Designing an antibody Fv against a Methanosarcinales nucleotidyltransferase domain

A largely helical surface that mixes exposed aromatic rings with lysine, arginine and acidic side chains poses a double problem: a binder has to cover the rings without leaving nearby charges buried and unpaired. The site in question belongs to a polymerase beta nucleotidyltransferase domain-containing protein from Methanosarcinales. All structures and binding effects described here come from computation, not measurement.

Target sequence: MISKNDKLLILKYAKKYKLTRVILFGSSSERTDANDIDIGVIGLAPESFFDFCWELYRDLSKPLDVIDLSKDCLFNKLVKRDGVVLYG

Starting Fv, heavy and light variable domains: VH: QVQLVQSGAEVKKPGASVKVSCRASGYNITKAGTSWVRQAPGQGLEWMGWILPEIDYTDYSQKLQGRVTMTTDTSTNTVYMELRTLQSDDTAVYYCARFPTRIFSSNEEDVIFVWGQGTTVTVSS VL: DVVMTQSPLSLPVTLGQPASISCRSSQSLVFMAGYNFLNWFQQGPGQSPRRLIYKASTRDSGVPDRFSGSGSGTDFTLKISRVEAEDVGVYYCMQDLRVPDTFGGGTKVEIK

Predicted complex (target, then binder):
């Protein structure tokens, strides 16, 4: 689980960057004491990826990892299957 | 041309408040972030906080939390910083700055970082 | 908070000679694909700061090419290949990877 403030920021930036979906995964989807925030995104323009990651990283309470879920690979399938949808 | 013009110098007594304005030209303040940074006499630069109108977000340094408020007036394209309960160690030059939220953009306008001319605030009894 | 440490505090330089300023961060400033979130600012006497370098090594628009930034992780350097009279002032590094933004203590460059 992530804090209410971190979730709000993720939602605000998802809207700014016009994402179709944001999925929380890893230990942060299950525990409030996780060391980092792991999210997968769908619909993020490739040219905006680094700026999106940086803006969120600055504001979030924990270190951020972002993956692009648009590619069809096993890991992304598992994130889509098992993750917690935050947006979309 | 991107430019920030700040309000004039102020002399205040301890316990008072000051509100510094930062008027932008050459861009829309709702499309960029604005930071406030202060510099005490003979000292370095200290980040005070920022306002991100595009996502309706404001964050303040922990040291100043509860005493500082940053706001915008979109009709005049102006950002304000108000510091309350002034003390003598709040004496400083206060700068506003446009900071880019998109530093990987190929659009030159997106990556502009520009500072206002500074506003001297003196707090003395 | 990320602590930024600059050295030297004072740097007297002969005109036309190179200058080098060091900046260290208490935490790595690397994020995504090896990018470093480190900025350099120049503040002339009685003036507001101006950005010289961002992303550790990217020169800002209008900044002369005698200024260059290098480094990665926790150690960064600003170099001036040939110091000119107009380069006098205080130079600050700043990290913008995590809130709050934090500055180094400054390096005063003077012509000797």
């Amino acid at each position: 689980m992530i804090s209410k403030n971190d979730k709000l920021l993720i939602l605000k930036y998802a809207k700014k960057y016009k994402l179709t979906r944001v999925i929380l995964f890893g230990s942060s989807s299950e525990r409030t004491d996780a060391n980092d925030i792991d999210i997968g995104v769908i619909g993020l323009a490739p040219e905006s990826f680094f700026d999106f990651c940086w803006e969120l990283y600055r504001d979030l309470s924990k270190p951020l990892d972002v993956i692009d879920l648009s590619k069809d690979c096993l890991f992304n399938k598992l994130v889509k299957r098992d993750g917690v949808v935050l947006y979309g | 041309q991107v430019q920030l013009v700040q309000s004039g110098a102020e002399v205040k007594k301890p316990g008072a408040s000051v509100k510094v304005s930062c008027r932008a030209s050459g861009y829309n303040i709702t499309k960029a972030g604005t930071s406030w940074v202060r510099q005490a006499p003979g000292q370095g630069l200290e980040w005070m906080g920022w306002i991100l109108p595009e996502i309706d977000y404001t964050d303040y340094s922990q040291k100043l939390q509860g005493r500082v408020t940053m706001t915008t007036d979109t009709s005049t394209n102006t950002v304000y910083m108000e510091l309350r309960t002034l003390q003598s160690d709040d004496t400083a030059v206060y700068y506003c700055a446009r900071f880019p939220t998109r530093i990987f953009s190929s659009n030159e306008e997106d990556v502009i970082f520009v500072w206002g001319q500074g506003t001297t605030v003196t707090v003395s009894s | 908070d990320v602590v930024m440490t600059q050295s030297p505090l004072s740097l007297p330089v002969t005109l036309g000679q190179p200058a080098s300023i060091s900046c260290r961060s208490s935490q790595s400033l690397v994020f995504m694909a090896g990018y470093n979130f480190l900025n350099w600012f120049q503040q002339g006497p009685g003036q507001s700061p101006r950005r010289l370098i961002y992303k550790a090594s990217t020169r800002d628009s209008g900044v002369p090419d005698r200024f260059s930034g290098s480094g990665s992780g926790t150690d960064f350097t600003l170099k001036i290949s040939r110091v000119e009279a107009e380069d006098v002032g205080v130079y600050y590094c700043m990290q913008d990877l995590r809130v709050p933004d934090t500055f180094g203590g400054g390096t005063k460059v003077e012509i000797k």

Numbering runs sequentially along each chain. Binder residues are marked heavy or light, and unmarked residues are the target's. At the start, heavy CDR-H2 meets the helix bearing Lys12, Tyr13 and Lys16, while heavy CDR-H3 and light CDR-L1 and CDR-L3 surround the stretch from Phe50 to Arg58. Each variant is built on the best design so far, called the reference, and compared with it.

Benchmarked against the reference, heavy T101P ranks about equally for predicted binding. Heavy Thr101, in CDR-H3, hydrogen-bonds to Lys16 and rests against Glu55, whereas proline has no hydroxyl and only grazes them. That bond appears dispensable, but the reference stays.

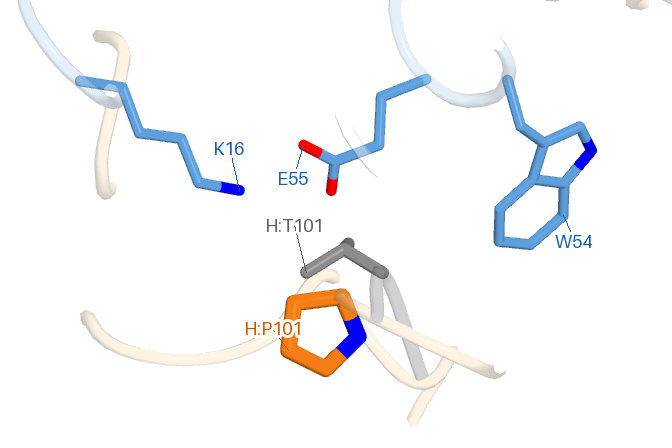
Heavy T101P beside Lys16, Trp54 and Glu55, with the old side chain gray, the new one orange and target residues blue. Here and below, any dashes link polar atoms that lie close in one sampled model; some don't hold up in repeat predictions, and the text doesn't count them.

When heavy W50N and light F37L are applied, contact with the target should weaken sharply. Heavy Trp50 in CDR-H2 lies against Arg58 and Asp59, and light Phe37 in CDR-L1 against Trp54. With both rings removed, the binder cannot be placed reliably. Lost aromatic surface is a plausible cause, though the two effects cannot be separated.

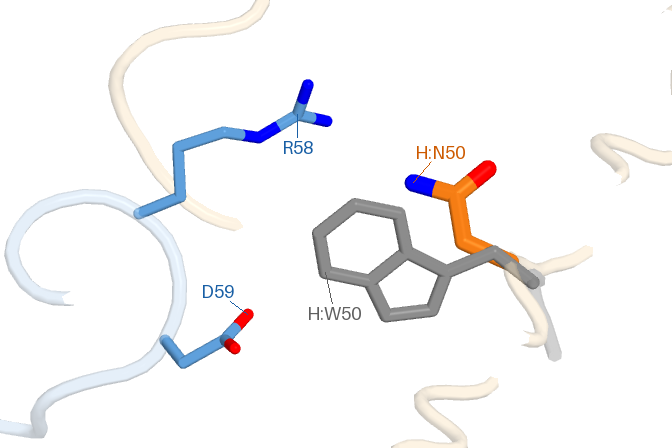
Heavy W50N near Arg58 and Asp59, overlaid on the reference pose.

According to the structural model, heavy F99Q with light L97W decreases binding. At light 97 in CDR-L3, tryptophan contacts Tyr57 as leucine does, and at heavy 99 in CDR-H3, either side chain only brushes Arg58. Small contacts come and go elsewhere, and none clearly explains the decline.

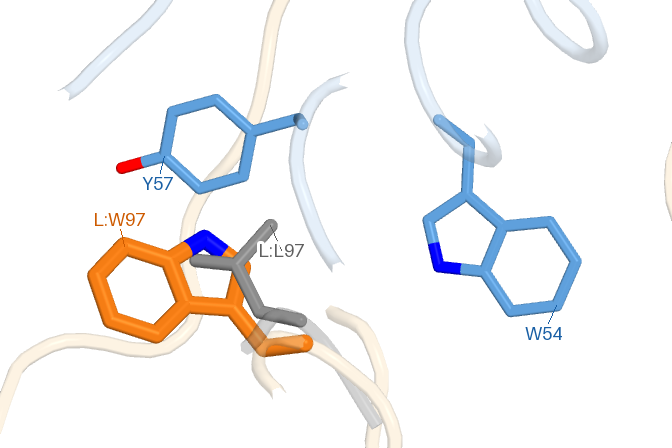
Light L97W with Trp54 and Tyr57.

Applied to the reference, heavy I55L/R102K with light R98F is predicted to disfavor binding strongly. In the reference, heavy Ile55 nestles among Lys12, Tyr13 and Lys16, heavy Arg102 hydrogen-bonds to Ser48, and light Arg98 lies along Tyr57 and bonds to the Leu60 backbone. Phenylalanine cannot donate that last bond, but the variant yields no dependable complex in which to locate the damage.

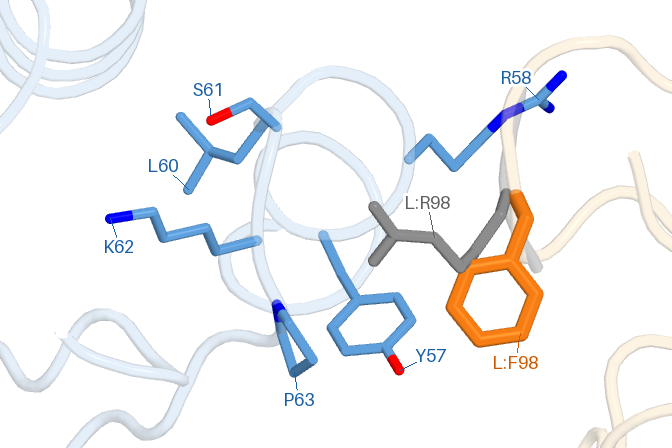
Light R98F overlaid on the reference pose, with the target from Tyr57 to Pro63.

Here heavy F104H with light L97Q/D101L greatly lowers computed binding. The substitutions put polar groups where heavy Phe104 covers Phe50 and light Leu97 meets Tyr57, and they remove the charge that pairs light Asp101 with Arg58. Any of these could contribute, and the binder's position becomes uncertain.

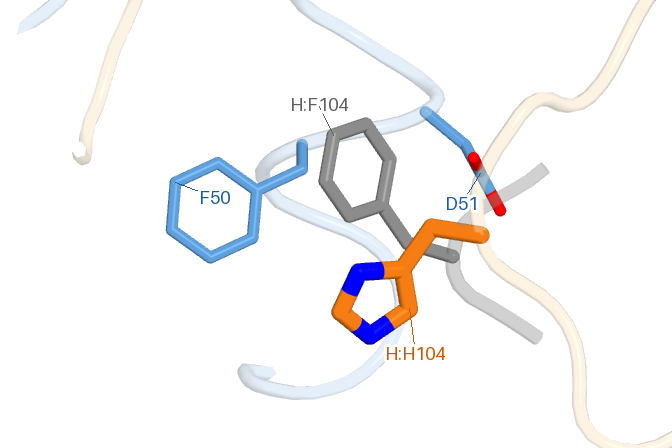
Heavy F104H near Phe50 and Asp51.

Set against the reference, light M32P ranks about the same for predicted binding and is not kept. Light Met32 in CDR-L1 reaches Phe50, Cys53 and Trp54, while proline makes no lasting contact. Neighboring aromatics may cover this patch well enough without it.

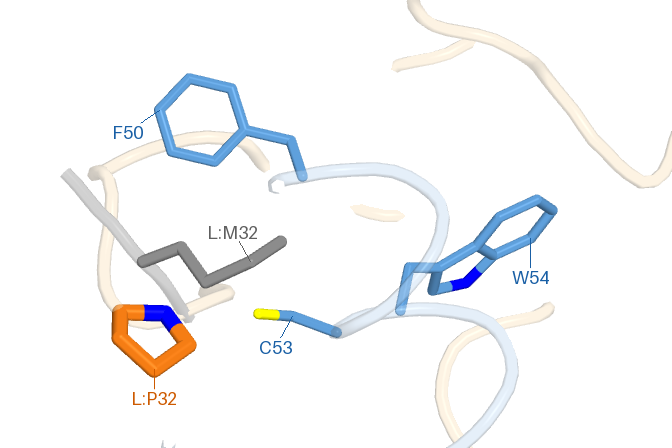
Light M32P with Phe50, Cys53 and Trp54.

With light Y35L, contact with the target should weaken. Light Tyr35, also in CDR-L1, sits against Phe50, and the shorter leucine loses that contact. The hydrogen bond from heavy Thr101 to Lys16 disappears too, but it seemed expendable earlier, so the likelier explanation is that Phe50 needs the reach of a ring here.

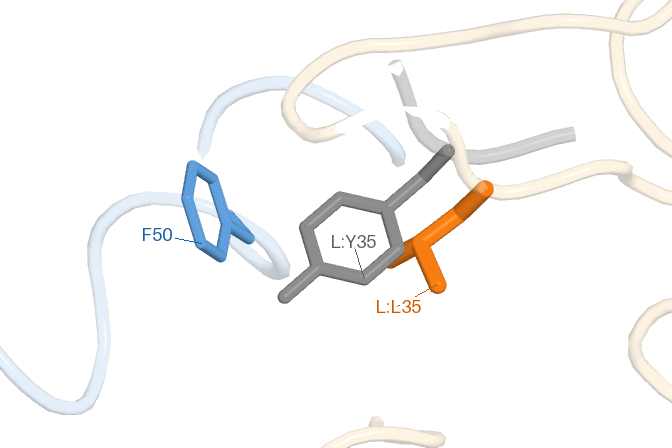
Light Y35L beside Phe50.

In the model, heavy R102S increases binding, and the variant becomes the reference. Serine gives up the arginine's hydrogen bond to Ser48 and only skims Asp51 and Trp54, while heavy Phe99 now settles against Trp54 and Arg58. A smaller side chain may let CDR-H3 seat better, outweighing the lost bond.

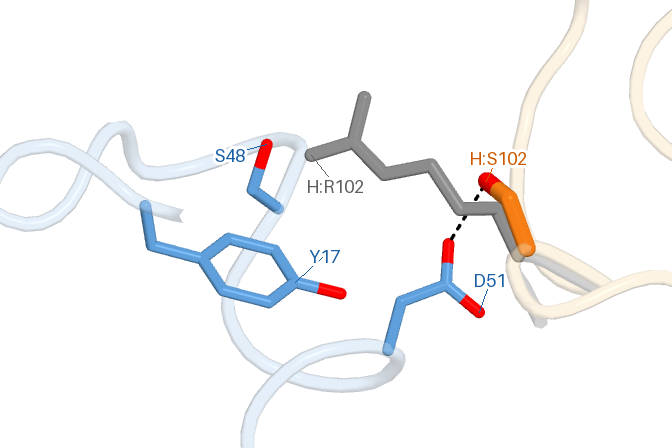
Heavy R102S with Tyr17, Ser48 and Asp51.

Introduced together, heavy I55N and light Y35E/V99T are expected to disfavor binding heavily. No credible pose emerges. Asparagine replaces the nonpolar side chain beside Tyr13, glutamate puts a charge where a ring met Phe50, and threonine adds a hydroxyl near Arg58. The loss of light Tyr35 is a suspect, having already proved costly alone.

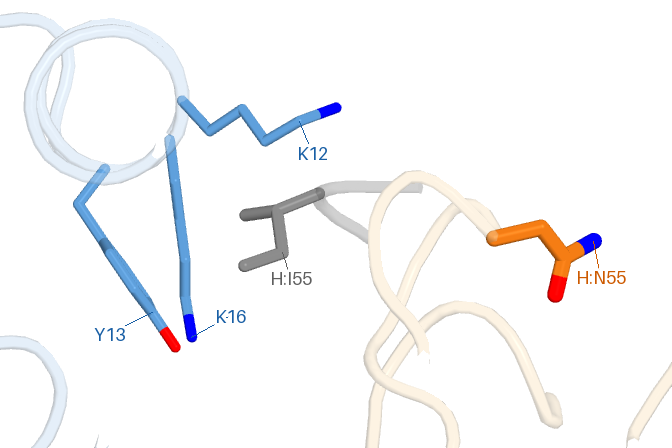
Heavy I55N overlaid on the reference pose, with Lys12, Tyr13 and Lys16.

Here heavy Y57W/F99Y with light Y35S lowers predicted binding by a wide margin. The binder adopts a different pose: heavy Trp57 lies against Lys4, Lys7, Leu8 and Leu11, where the tyrosine met Leu9. Heavy Tyr99 touches Lys4 in place of Trp54 and Arg58, and light Ser35 finds no regular partner. These new contacts evidently do not make up for the original arrangement.

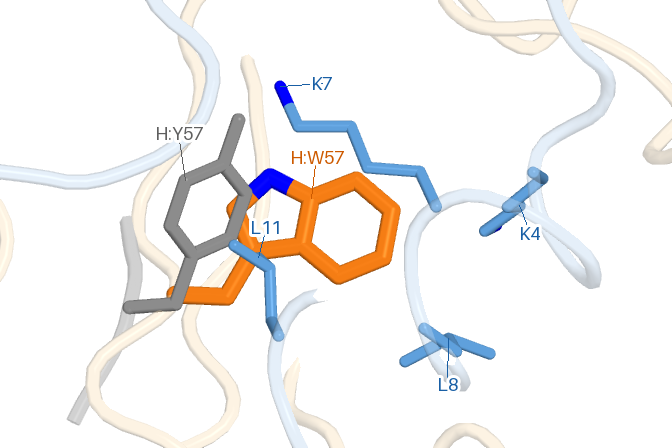
Heavy Y57W with Lys4, Lys7, Leu8 and Leu11, the reference overlaid on the variant's pose.

Compared with the reference, heavy Y57F/F99H with light L97F ranks lower for computed binding. Heavy Phe57 keeps Leu9 and adds Asp59, and light Phe97 keeps Tyr57. Heavy His99, however, loses Trp54 and scarcely reaches Arg58, and heavy Ile103 also leaves Trp54. Thinner coverage of that ring may outweigh the contacts gained elsewhere.

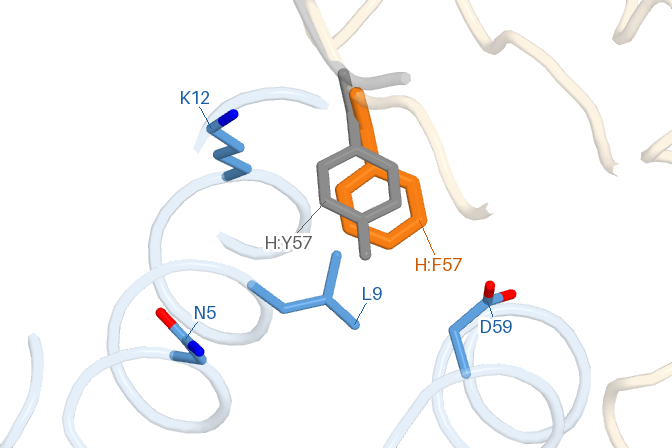
Heavy Y57F with Asn5, Leu9, Lys12 and Asp59.

When heavy N28T/E108P and light F37M are applied, contact with the target should strengthen, so all three are carried forward. Neither heavy position, in CDR-H1 and CDR-H3 respectively, engages the target steadily before or after. Light Met37 keeps the contact with Trp54, heavy Phe104 now reaches that ring too, and light Met32 gains Phe49. Flexible methionine may allow closer packing, or proline may steady the loop, but neither is tested alone.

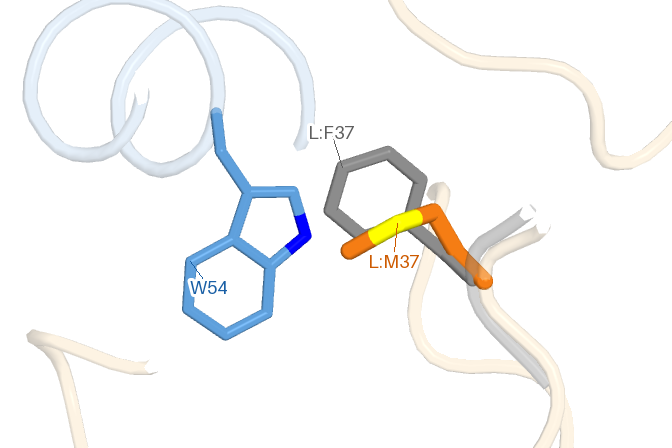
Light F37M beside Trp54.

According to the model, heavy Y57F/P100S with light D101L decreases binding severely. Heavy Pro100 makes little contact with Trp54 but may shape CDR-H3, and heavy Y57F has already appeared with the pose intact. As with the earlier variant carrying light D101L, the complex cannot be modelled with confidence, which suggests, without proving, that the salt bridge to Arg58 matters.

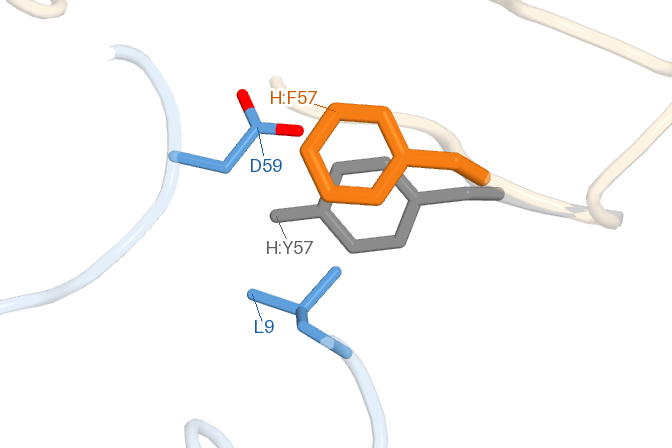
Heavy Y57F overlaid on the reference pose, with Leu9 and Asp59.

On its own, heavy F104D is predicted to disfavor binding. The phenylalanine spans Phe50, Asp51 and Trp54 and hydrogen-bonds to Asp51 through its backbone, whereas aspartate keeps only a glancing contact with Asp51. A new bond from heavy Ser102 to Asp51 does not compensate. A carboxylate probably suits neither the rings nor the neighboring acid.

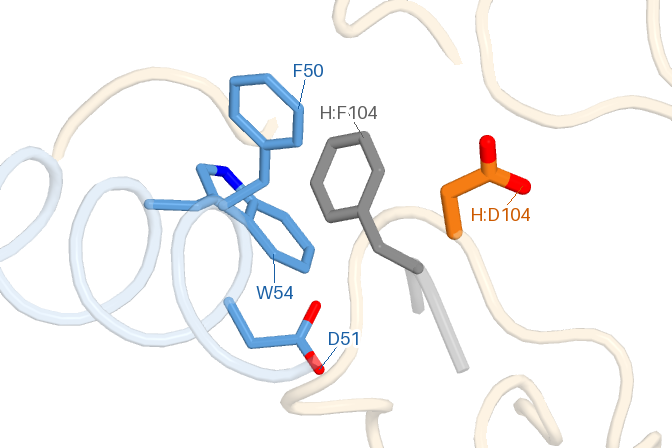
Heavy F104D with Phe50, Asp51 and Trp54.

Here heavy F99D lowers modelled binding. The contact with Trp54 vanishes, and aspartate forms no salt bridge to Arg58, which it hardly reaches. Every replacement tried at this position is more polar than phenylalanine and belongs to a lower-ranked variant, so the ring may help through nonpolar packing, perhaps within the binder as well.

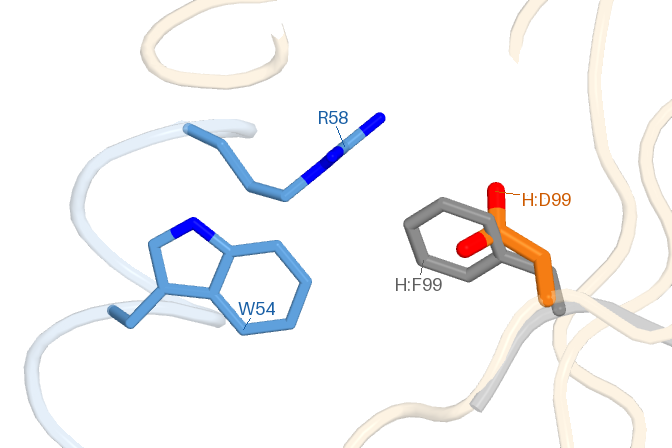
Heavy F99D with Trp54 and Arg58.

Benchmarked against the reference, heavy L52K with light V99T ranks higher for predicted binding, and both are kept. Heavy Leu52 in CDR-H2 only grazes Tyr13 and Asp59, but lysine hydrogen-bonds to the first and forms a salt bridge with the second, despite the like charge of Arg58 nearby. Light Thr99 retains valine's backbone bond to Arg58 and adds hydrogen bonds to that residue's backbone and to Asp59. Supplying Asp59 with polar partners plausibly explains the gain, even as heavy Phe99 loses its contacts with Trp54 and Arg58, but the credit cannot be divided.

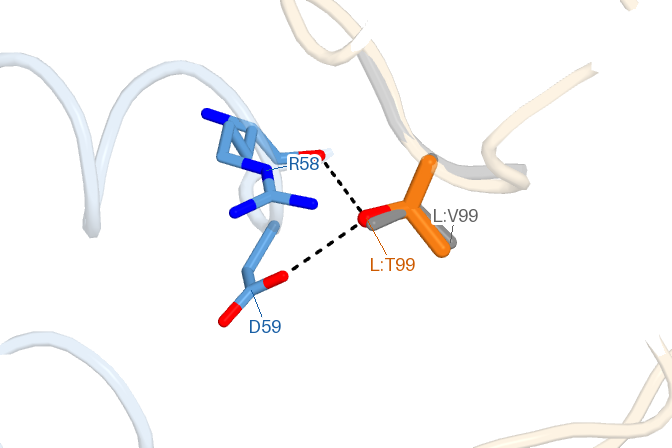
Light V99T with Arg58 and Asp59.

When heavy E54P and light F31Q are applied, contact with the target should weaken drastically. Heavy Pro54 touches Lys12 but forfeits the glutamate's salt bridge to Lys16, and heavy Ile55 next door loses most of its hold on that helix. Light Phe31 covers Cys53, Trp54 and Tyr57, whereas glutamine only skirts the patch. Both sides of the interface appear to loosen at once.

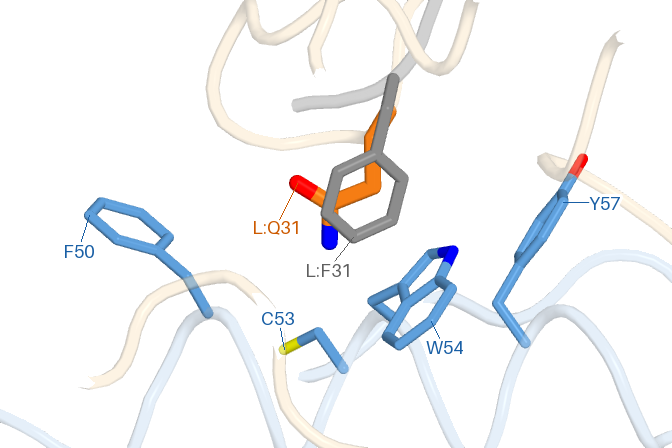
Light F31Q with Phe50, Cys53, Trp54 and Tyr57.

In the structural model, heavy I55Q/Y57F with light F31L decreases binding. Heavy Gln55 keeps the backbone bond to Lys12 and the contact with Tyr13, but no longer lies against the lysines. Heavy Phe57 again adds Asp59, light Leu31 holds Trp54 and Tyr57 but loses Cys53, and heavy Phe104 slips off Trp54. Reduced nonpolar coverage is a reasonable explanation.

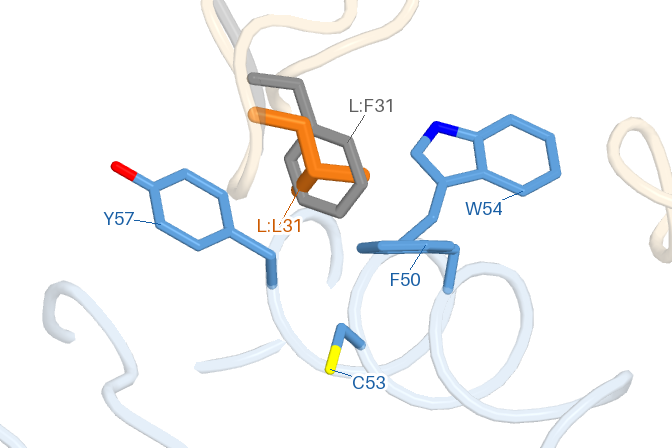
Light F31L with Phe50, Cys53, Trp54 and Tyr57.

The best design overall carries heavy N28T/L52K/R102S/E108P and light F37M/V99T. Its predicted binding ranks far above that of the start, and its interface is modelled with confidence.

Final Fv: VH: QVQLVQSGAEVKKPGASVKVSCRASGYTITKAGTSWVRQAPGQGLEWMGWIKPEIDYTDYSQKLQGRVTMTTDTSTNTVYMELRTLQSDDTAVYYCARFPTSIFSSNPEDVIFVWGQGTTVTVSS VL: DVVMTQSPLSLPVTLGQPASISCRSSQSLVFMAGYNMLNWFQQGPGQSPRRLIYKASTRDSGVPDRFSGSGSGTDFTLKISRVEAEDVGVYYCMQDLRTPDTFGGGTKVEIK

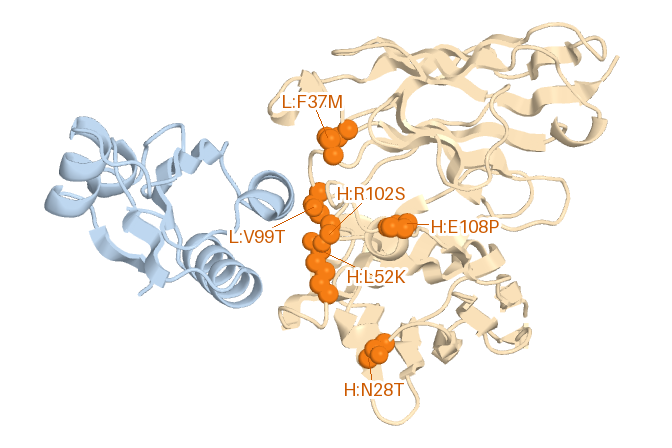
The whole final complex, with the target pale blue, the binder pale orange and side chains that differ from the start as orange spheres.

The predictions favor broad nonpolar cover for Phe50, Trp54 and Tyr57, supplied by rings at heavy 104, light 31 and light 35, with methionine acceptable at light 37. Single substitutions support heavy Phe104, heavy Phe99 and light Tyr35, along with serine over arginine at heavy 102. Heavy 101 and light 32 each tolerate proline.

Around that patch, the predictions favor matched polar partners: light Asp101 for Arg58, heavy Lys52 and light Thr99 for Asp59, and heavy Glu54 for Lys16. Heavy Trp50 lies against Arg58, and heavy Ile55 fills the space among Lys12, Tyr13 and Lys16. These preferences rest on combined substitutions and are less certain. The changes to avoid are acids at heavy 99 or 104, shorter or polar side chains over Phe50 at light 35, and probably the removal of the salt bridges to Arg58 and Lys16.